# Side-chain swaps in a minibinder against ribosomal protein eL30

The target is the large ribosomal subunit protein eL30 from Nitrososphaerota.

Target sequence: MNIRKELEVISRTGKVTLGFRQSYLSLLNGKSKLVLLAKNCPSNIEKRIYMASKMVGVPIIKTELSSNEIGYILGKPFRVSTLTVLDPGSSNILEEVAPEVE

Starting binder sequence: DSDDNREIIRTILRILRKLYYMFRGRPPMQRRIRDLQRELRRLARAGDPSSAEVQAARRRLMRLMDAALDELD

The two are predicted to dock like this:
């Protein structure tokens, strides 16, 4: 799976939340379908997101992308350590998680 | 809107149920979880929880999940 390419597709055709707070609230609201973490996501944030994701039953991928790279791919002037996918759009990102997470 | 607020409360209740079972055998944490569940069930039955009530519920859940992480670690 090429996560970089899928994020580019999502940025054009889908819906995401960016950053820890928006992502955490989206999970608690039952809106998120997938969580992505930057490889350099701070451990305290990662632990909180993992617990929330587990409680809601939403899969999580720790990517090989830095928070800078994720921000760049999404066309944002800030780092993105955490994001959730609300709508995958035309991407195949959700294909990767269905058989391996459940 | 009020339908979204009710659904958010229901989502929080589902999370609290899983958290409650995770803390089986740990009465103080289970009591905190049950207290929040009781309050939120009242809000869900009363009809129209306000956005302020939903925000307060989310804050309480977030603090409870942080406490849960500390206890498991």
């Amino acid at each position: 799976m090429n996560i970089r390419k899928e994020l580019e597709v999502i940025s054009r055709t889908g819906k995401v939340t960016l950053g820890f707070r928006q992502s955490y609230l989206s999970l608690l609201n039952g809106k998120s379908k997938l969580v992505l973490l930057a490889k350099n996501c701070p451990s305290n944030i990662e632990k909180r997101i993992y617990m929330a994701s587990k409680m809601v039953g939403v899969p999580i991928i720790k990517t090989e992308l830095s928070s800078n790279e994720i921000g760049y791919i999404l066309g944002k002037p800030f780092r993105v350590s955490t994001l959730t996918v609300l709508d995958p759009g035309s991407s195949n990102i959700l294909e990767e998680v269905a058989p391996e997470v459940e | 809107d009020s339908d979204d607020n009710r659904e958010i409360i229901r989502t929080i209740l589902r999370i609290l149920r899983k958290l409650y079972y995770m803390f089986r055998g740990r009465p103080p944490m289970q009591r905190r979880i049950r207290d929040l569940q009781r309050e939120l069930r009242r809000l869900a039955r009363a009809g129209d929880p306000s956005s302020a009530e939903v925000q307060a519920a989310r804050r309480r859940l977030m603090r409870l999940m942080d406490a849960a992480l500390d206890e498991l670690d």

All structures here are models, and the effects on binding are estimates that no experiment has tested.

## Round 1: Lys18 to Tyr, Arg58 to Glu

The starting design is the first reference. In its helix 1, Lys18 lies against target Met55 and hydrogen-bonds to that residue's backbone. In its helix 3, Arg58 hydrogen-bonds to target Asn29.

With Tyr and Glu in their places, predicted binding is greatly reduced, and the model gives no dependable placement. Losing two flexible hydrogen-bond donors may be responsible. The reference stands.

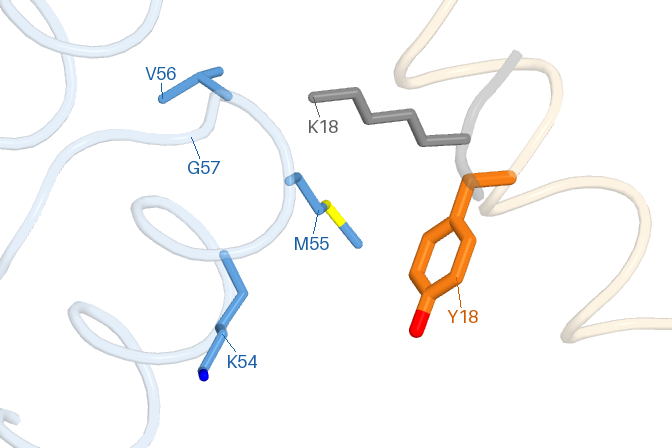
Lys18 to Tyr near target Lys54, Met55 and Val56, with the old side chain gray, the new one orange and target residues blue. These views use one predicted model apiece and draw its polar contacts as dashes; the text goes by what most predictions agree on, which may be fewer bonds.

## Round 2: Met62 to Leu, Asp73 to Gln

Binder Met62, in helix 3, rests on target Tyr24, Leu25 and Leu28. Asp73, at the binder's end, forms a salt bridge with target Lys47.

The variant is predicted to bind worse and is set aside. Its position is uncertain, so the loss cannot be traced to either leucine's branched shape or the missing charge.

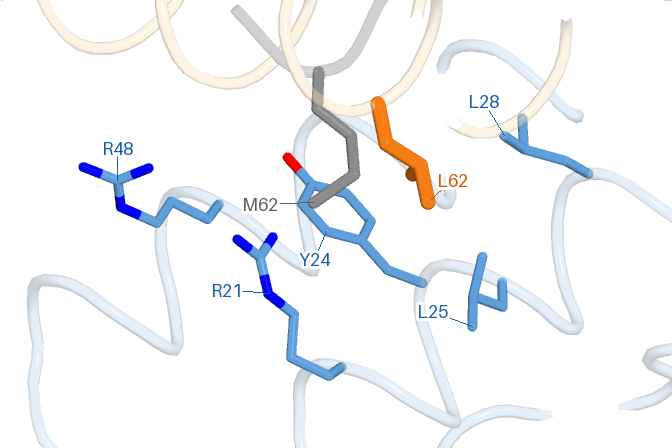
Met62 to Leu beside target Tyr24, Leu25 and Leu28.

## Round 3: Ile12 to Val, Leu19 to Phe, Asp66 to Trp

Binder Ile12 grazes target Leu28, and Leu19 lies against target Met55. Across in helix 3, Asp66 pairs with target Arg48.

The modelled interface deteriorates sharply, leaving no reliable arrangement, and the swaps are dropped. Tryptophan cannot replace a salt bridge, which is one plausible cause, though the two helix 1 swaps may contribute.

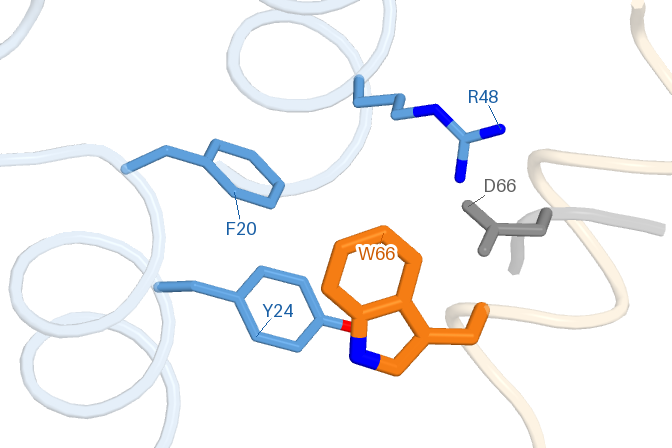
Asp66 to Trp near target Phe20, Tyr24 and Arg48.

## Round 4: Arg58 to Tyr, Met62 to Leu

These binder positions lie one turn apart in helix 3. Arg58 hydrogen-bonds to target Asn29, while Met62 covers target Tyr24, Leu25 and Leu28.

A large predicted loss follows, and the reference is retained. The binder cannot be placed with confidence. Both losing variants with Leu62 exchange a pliable chain for a branched one, but each has a second swap, so leucine is only a suspect.

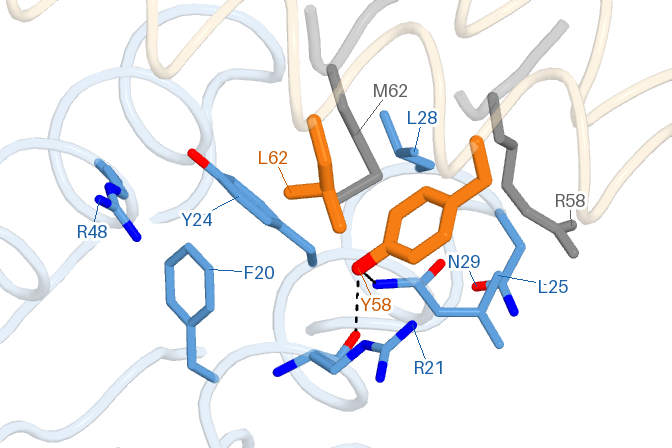
Arg58 to Tyr and Met62 to Leu near target Tyr24, Leu25, Leu28 and Asn29.

## Round 5: Lys18 to Met, Met65 to Trp, Ala68 to Trp

Binder Lys18 bonds to the backbone of target Met55. In helix 3, Met65 contacts target Met51 and Ala52, and Ala68 just reaches Met51.

The combination is predicted to diminish binding severely and is discarded. No trustworthy complex emerges. Two tryptophans may crowd the target helix, and methionine at 18 has no side-chain hydrogen to donate.

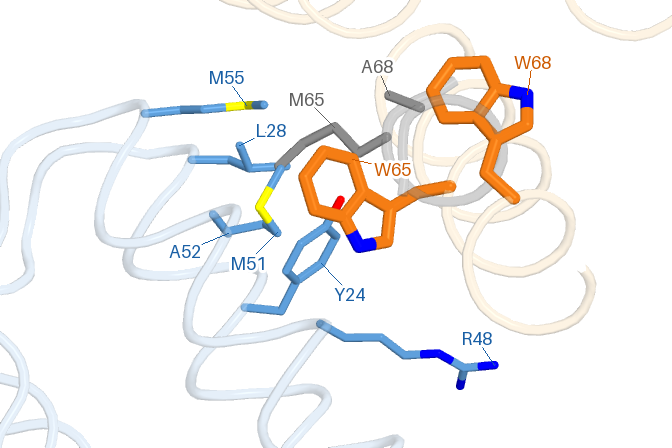
Met65 to Trp and Ala68 to Trp facing target Met51, Ala52 and Met55.

## Round 6: Asp4 to Trp, Leu19 to Glu, Met62 to Arg

Binder Asp4 only brushes target Lys31. Leu19 contacts target Met55, and Met62 lies on target Tyr24, Leu25 and Leu28.

Predicted binding is much reduced, so the reference stays. Without a firm placement, reasons are tentative: Glu19 brings charge to a hydrophobic contact, and Arg62 may be repelled by nearby target arginines.

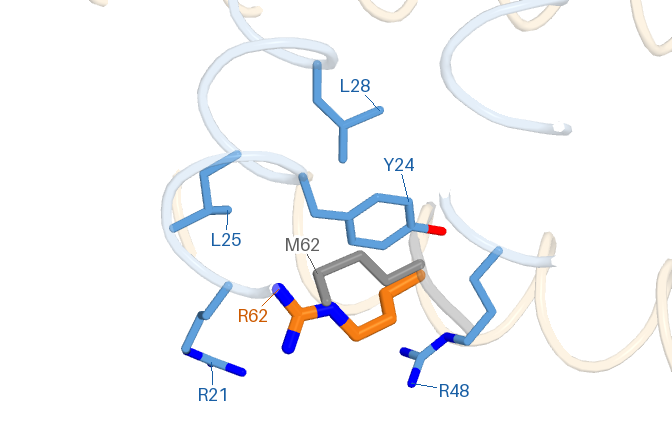
Met62 to Arg, laid onto the earlier design's pose, near target Arg21, Tyr24, Leu28 and Arg48.

## Round 7: Ile8 to Thr, Lys18 to Glu, Met22 to Ile, Leu72 to Phe

Along binder helix 1, Ile8 contacts target Asn29, Lys18 bonds to the target Met55 backbone, and Met22 touches target Met51 and Met55. Binder Leu72 skims Met51.

This design is predicted to bind far worse and is not kept. Its docking is unresolved. Glutamate is a likely liability, since its charge is ill suited to backbone carbonyls, but no swap is isolated.

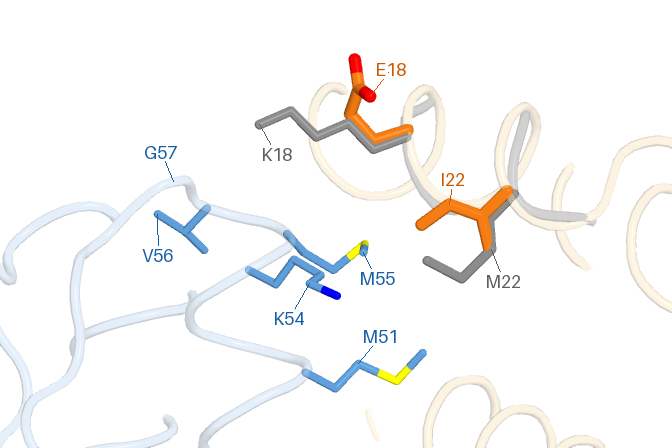
Lys18 to Glu and Met22 to Ile, overlaid on the earlier design's pose, near target Met51, Lys54 and Met55.

## Round 8: Ile15 to Phe, Ala68 to Leu, Leu69 to Glu, Leu72 to Val

Binder Ile15 nestles among target Leu28, Met55 and Val56. Leu69 lies against target Arg48 and Met51, while Ala68 and Leu72 make only glancing contact with Met51.

The result is a steep predicted loss, and the reference holds. With no settled complex to inspect, possible causes include a ring too large for position 15 and lost hydrophobic surface at 69.

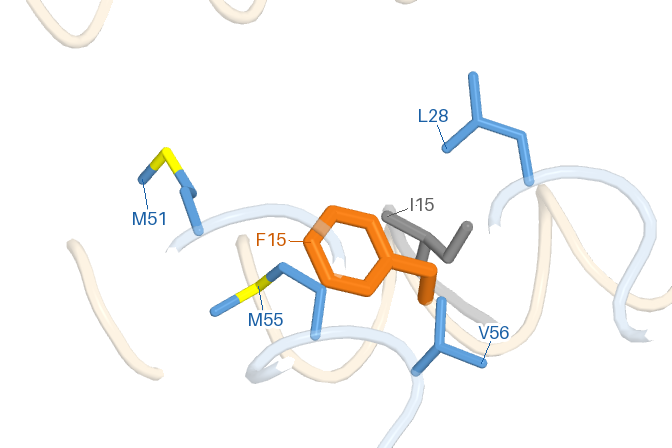
Ile15 to Phe, superimposed on the earlier design's pose, among target Leu28, Met55 and Val56.

## Round 9: Ile12 to Phe, Lys18 to Arg

Both swaps fall in binder helix 1. Ile12 scarcely reaches target Leu28, and Lys18 both touches target Met55 and bonds to its backbone.

Predicted binding is greatly improved, and this variant becomes the reference. Phe12 now sits against Leu28, while Arg18 preserves both interactions of the lysine. The ring probably fills space that isoleucine leaves open, and arginine offers more hydrogen-bond donors, although their shares of the gain are unknown.

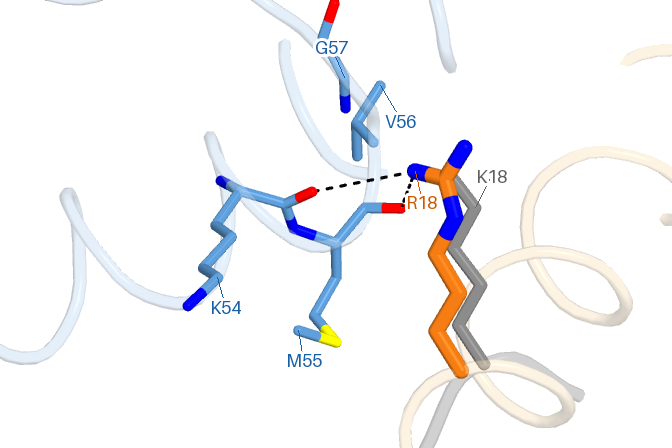
Lys18 to Arg beside target Lys54, Met55 and Val56.

## Round 10: Arg18 to Ile, Leu61 to Asn, Leu69 to Tyr

Binder Arg18 bonds to the target Met55 backbone. In helix 3, Leu61 lightly touches target Leu28, and Leu69 contacts target Arg48 and Met51.

The modelled interface deteriorates badly, and none of the swaps is adopted. The binder's position becomes doubtful. Isoleucine cannot make the side-chain hydrogen bond, and asparagine, a poor helix former, may unsettle helix 3.

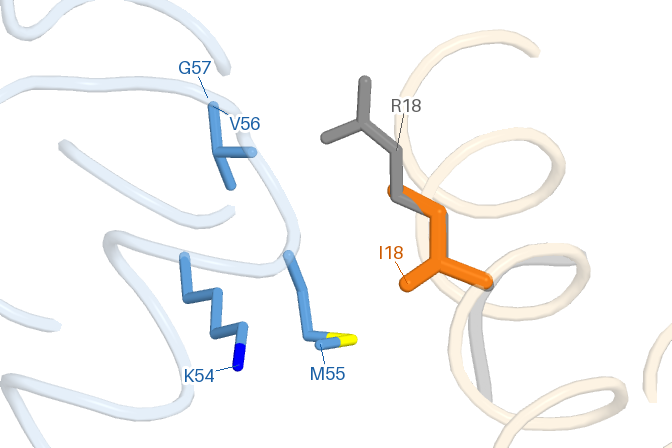
Arg18 to Ile, placed on the earlier design's pose, near target Lys54, Met55 and Val56.

## Round 11: Asp1 to Ser, Met65 to Leu, Asp73 to Gln

Binder Asp1 has no lasting target contact. In the reference, Met65 touches target Leu28, Met51 and Ala52, and Asp73 pairs with target Lys47.

Together the swaps are predicted to boost binding, and all three enter the reference. Ser1 remains free, Leu65 keeps only the Leu28 contact, and Gln73 merely grazes Lys47. These sparser contacts do not explain the gain, but they suggest that the terminal salt bridge is dispensable.

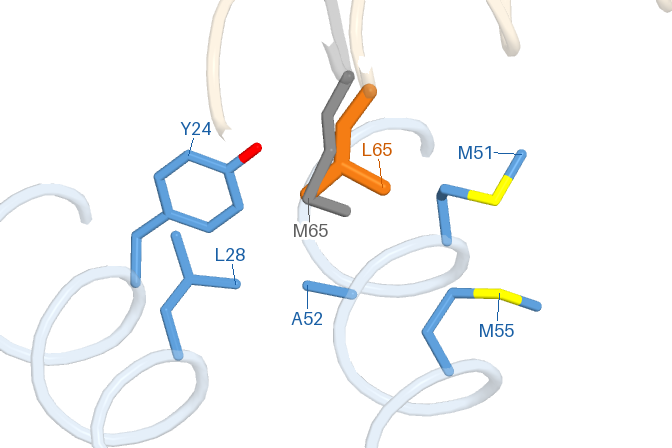
Met65 to Leu near target Leu28, Met51 and Ala52.

## Round 12: Phe12 to Ser, Arg18 to Lys, Leu19 to Ile, Arg58 to Lys

Binder Phe12 rests on target Leu28, and Leu19 on target Met55. Arg18 now bonds to the backbones of target Met55 and Val56. Arg58 lies along target Leu25 and Leu28 and hydrogen-bonds to target Asn29.

Predicted binding is heavily reduced, and the reference is kept. The model finds no convincing arrangement. Removing the Phe12 ring is a plausible cause, though the three conservative swaps also alter reach and shape.

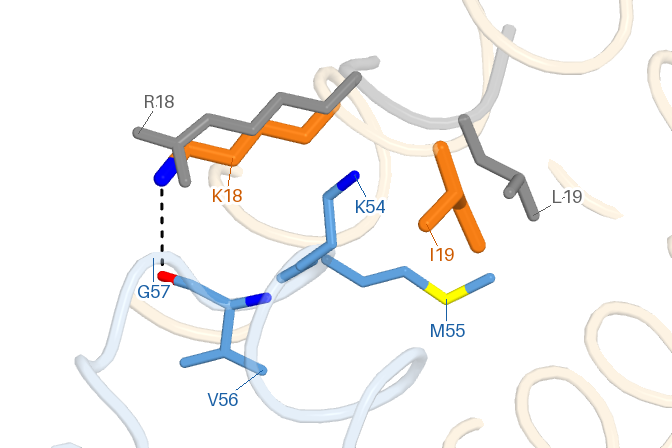
Arg18 to Lys and Leu19 to Ile near target Lys54, Met55 and Val56.

## Round 13: Glu7 to Ser, Met22 to Phe, Pro28 to Asp, Met62 to Glu

Binder Glu7, in helix 1, and Pro28, in helix 2, make no steady target contact. Binder Met22 touches target Lys54 and Met55, and Met62 lies on target Tyr24 and Leu28.

The modelled interface improves, making this the reference. Glu62 retains the methionine's contacts and adds a salt bridge to target Arg21. Phe22 touches Met55, while Ser7 and Asp28 remain unengaged.

Neighbors adjust too: binder Leu65 gains contact with target Met55, and Ala68 with target Met51. Binder Arg58 loses its Leu28 contact and Asn29 bond and approaches the like-charged Arg21. Glutamate plausibly helps by combining packing with a complementary charge, which neither Leu nor Arg supplies here, but it is not tested alone.

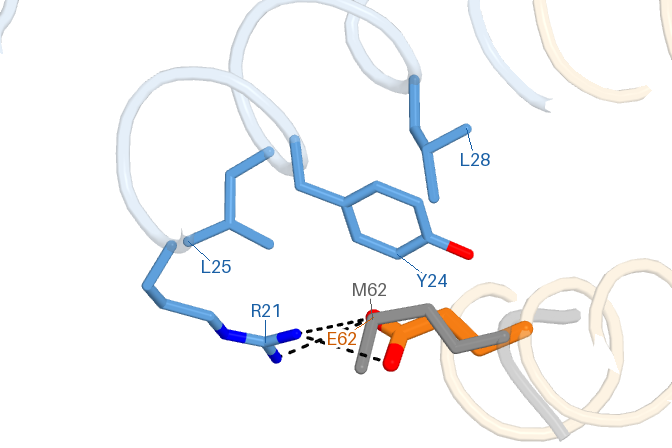
Met62 to Glu beside target Arg21, Tyr24 and Leu28.

## Round 14: Arg18 to His, Leu69 to Tyr

Binder Arg18 lies against target Met55 and bonds to the backbones of target Lys54 and Met55. Binder Leu69 contacts target Lys47, Arg48 and Met51.

Predicted binding is essentially unchanged, so the reference remains. His18 still touches Met55 but makes no hydrogen bond, and Tyr69 keeps the leucine's partners. Binder Leu65 picks up target Met51, while binder Phe22, Glu62 and Ala68 lose contact with target Met55, Tyr24 and Met51, respectively. The backbone bonds are apparently not essential in this setting, and Tyr69 is less likely to explain the loss in round 10.

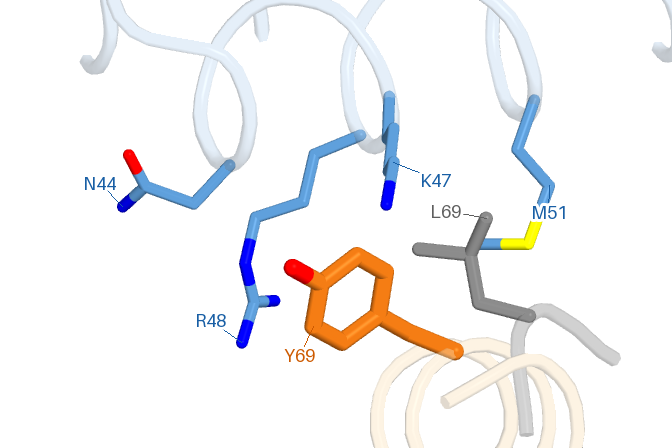
Leu69 to Tyr against target Lys47, Arg48 and Met51.

## Round 15: Ile8 to Gln, Thr11 to Leu, Arg18 to Ile, Asp66 to Gln

Binder Ile8 touches target Asn29, and Thr11 touches target Asn29 and Gly30. Arg18 bonds to the target backbone at Lys54 and Met55, and Asp66 pairs with target Arg48.

The variant is predicted to bind much worse and is rejected. Its placement is unreliable. It gives up a salt bridge and the backbone bonds at once, and Leu11 may be too bulky beside the target loop.

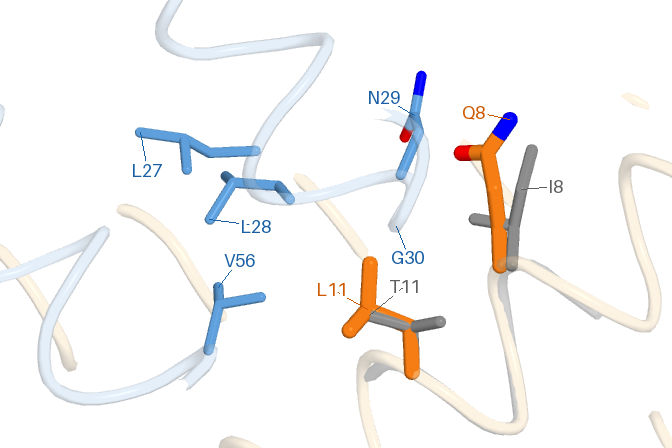
Thr11 to Leu and Ile8 to Gln, laid over the earlier design's pose, near target Leu28, Asn29 and Gly30.

## Round 16: Ile15 to Tyr, Asp66 to Glu, Leu72 to Ile

Binder Ile15 sits among target Leu28, Met55 and Val56. Asp66 forms its salt bridge with target Arg48, and Leu72 now rests on target Met51.

Another large predicted loss leaves the reference in place. No well-defined complex results. Glu66 preserves the charge, so suspicion falls on crowding by the ring at 15, as in round 8, though the other swaps may contribute.

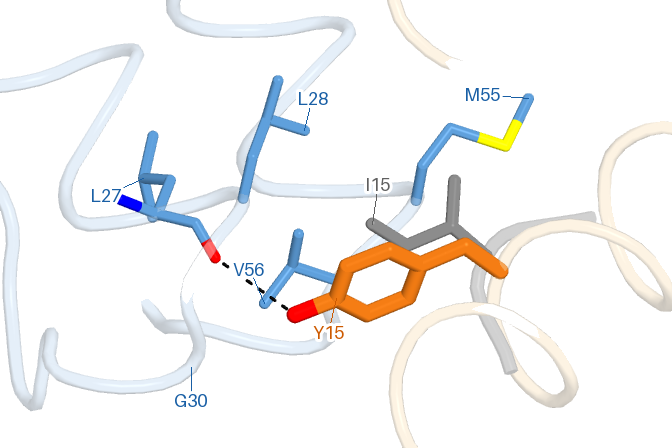
Ile15 to Tyr among target Leu28, Met55 and Val56.

## The resulting design and what eL30 favors

The best design is the reference from round 13, which also carries the swaps of rounds 9 and 11. It is predicted to bind far better than the start, with a confidently modelled interface.

Final binder sequence: SSDDNRSIIRTFLRILRRLYYFFRGRPDMQRRIRDLQRELRRLARAGDPSSAEVQAARRRLERLLDAALDELQ

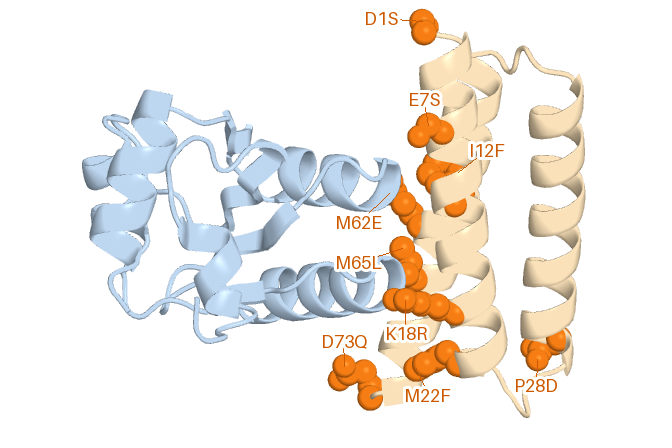
The whole final complex, with the target pale blue, the binder pale orange and side chains that differ from the start as orange spheres.

The predictions favor hydrophobic cover for target Leu28, Met51 and Met55. Binder helix 1 supplies Phe12, Ile15, Leu19 and Phe22, and helix 3 supplies Leu65, Ala68, Leu69 and Leu72, with Tyr apparently tolerated at 69. At the edge, binder Ile8 and Thr11 meet target Asn29.

Around this core, the models favor acidic binder residues facing target arginines: Glu62 for Arg21 and Asp66 for Arg48. Arginine suits binder position 18, where it reaches the target backbone, although a variant with histidine holds level. A charge at 73 seems unnecessary.

The predictions discourage aromatic rings at binder position 15, tryptophans at 65 and 68, acids at 18, 19 and 69, and Leu or Arg at 62. Every variant replacing Leu19, Arg58 or Asp66 also loses predicted binding. Because all swaps come in groups, each single-position preference remains an inference.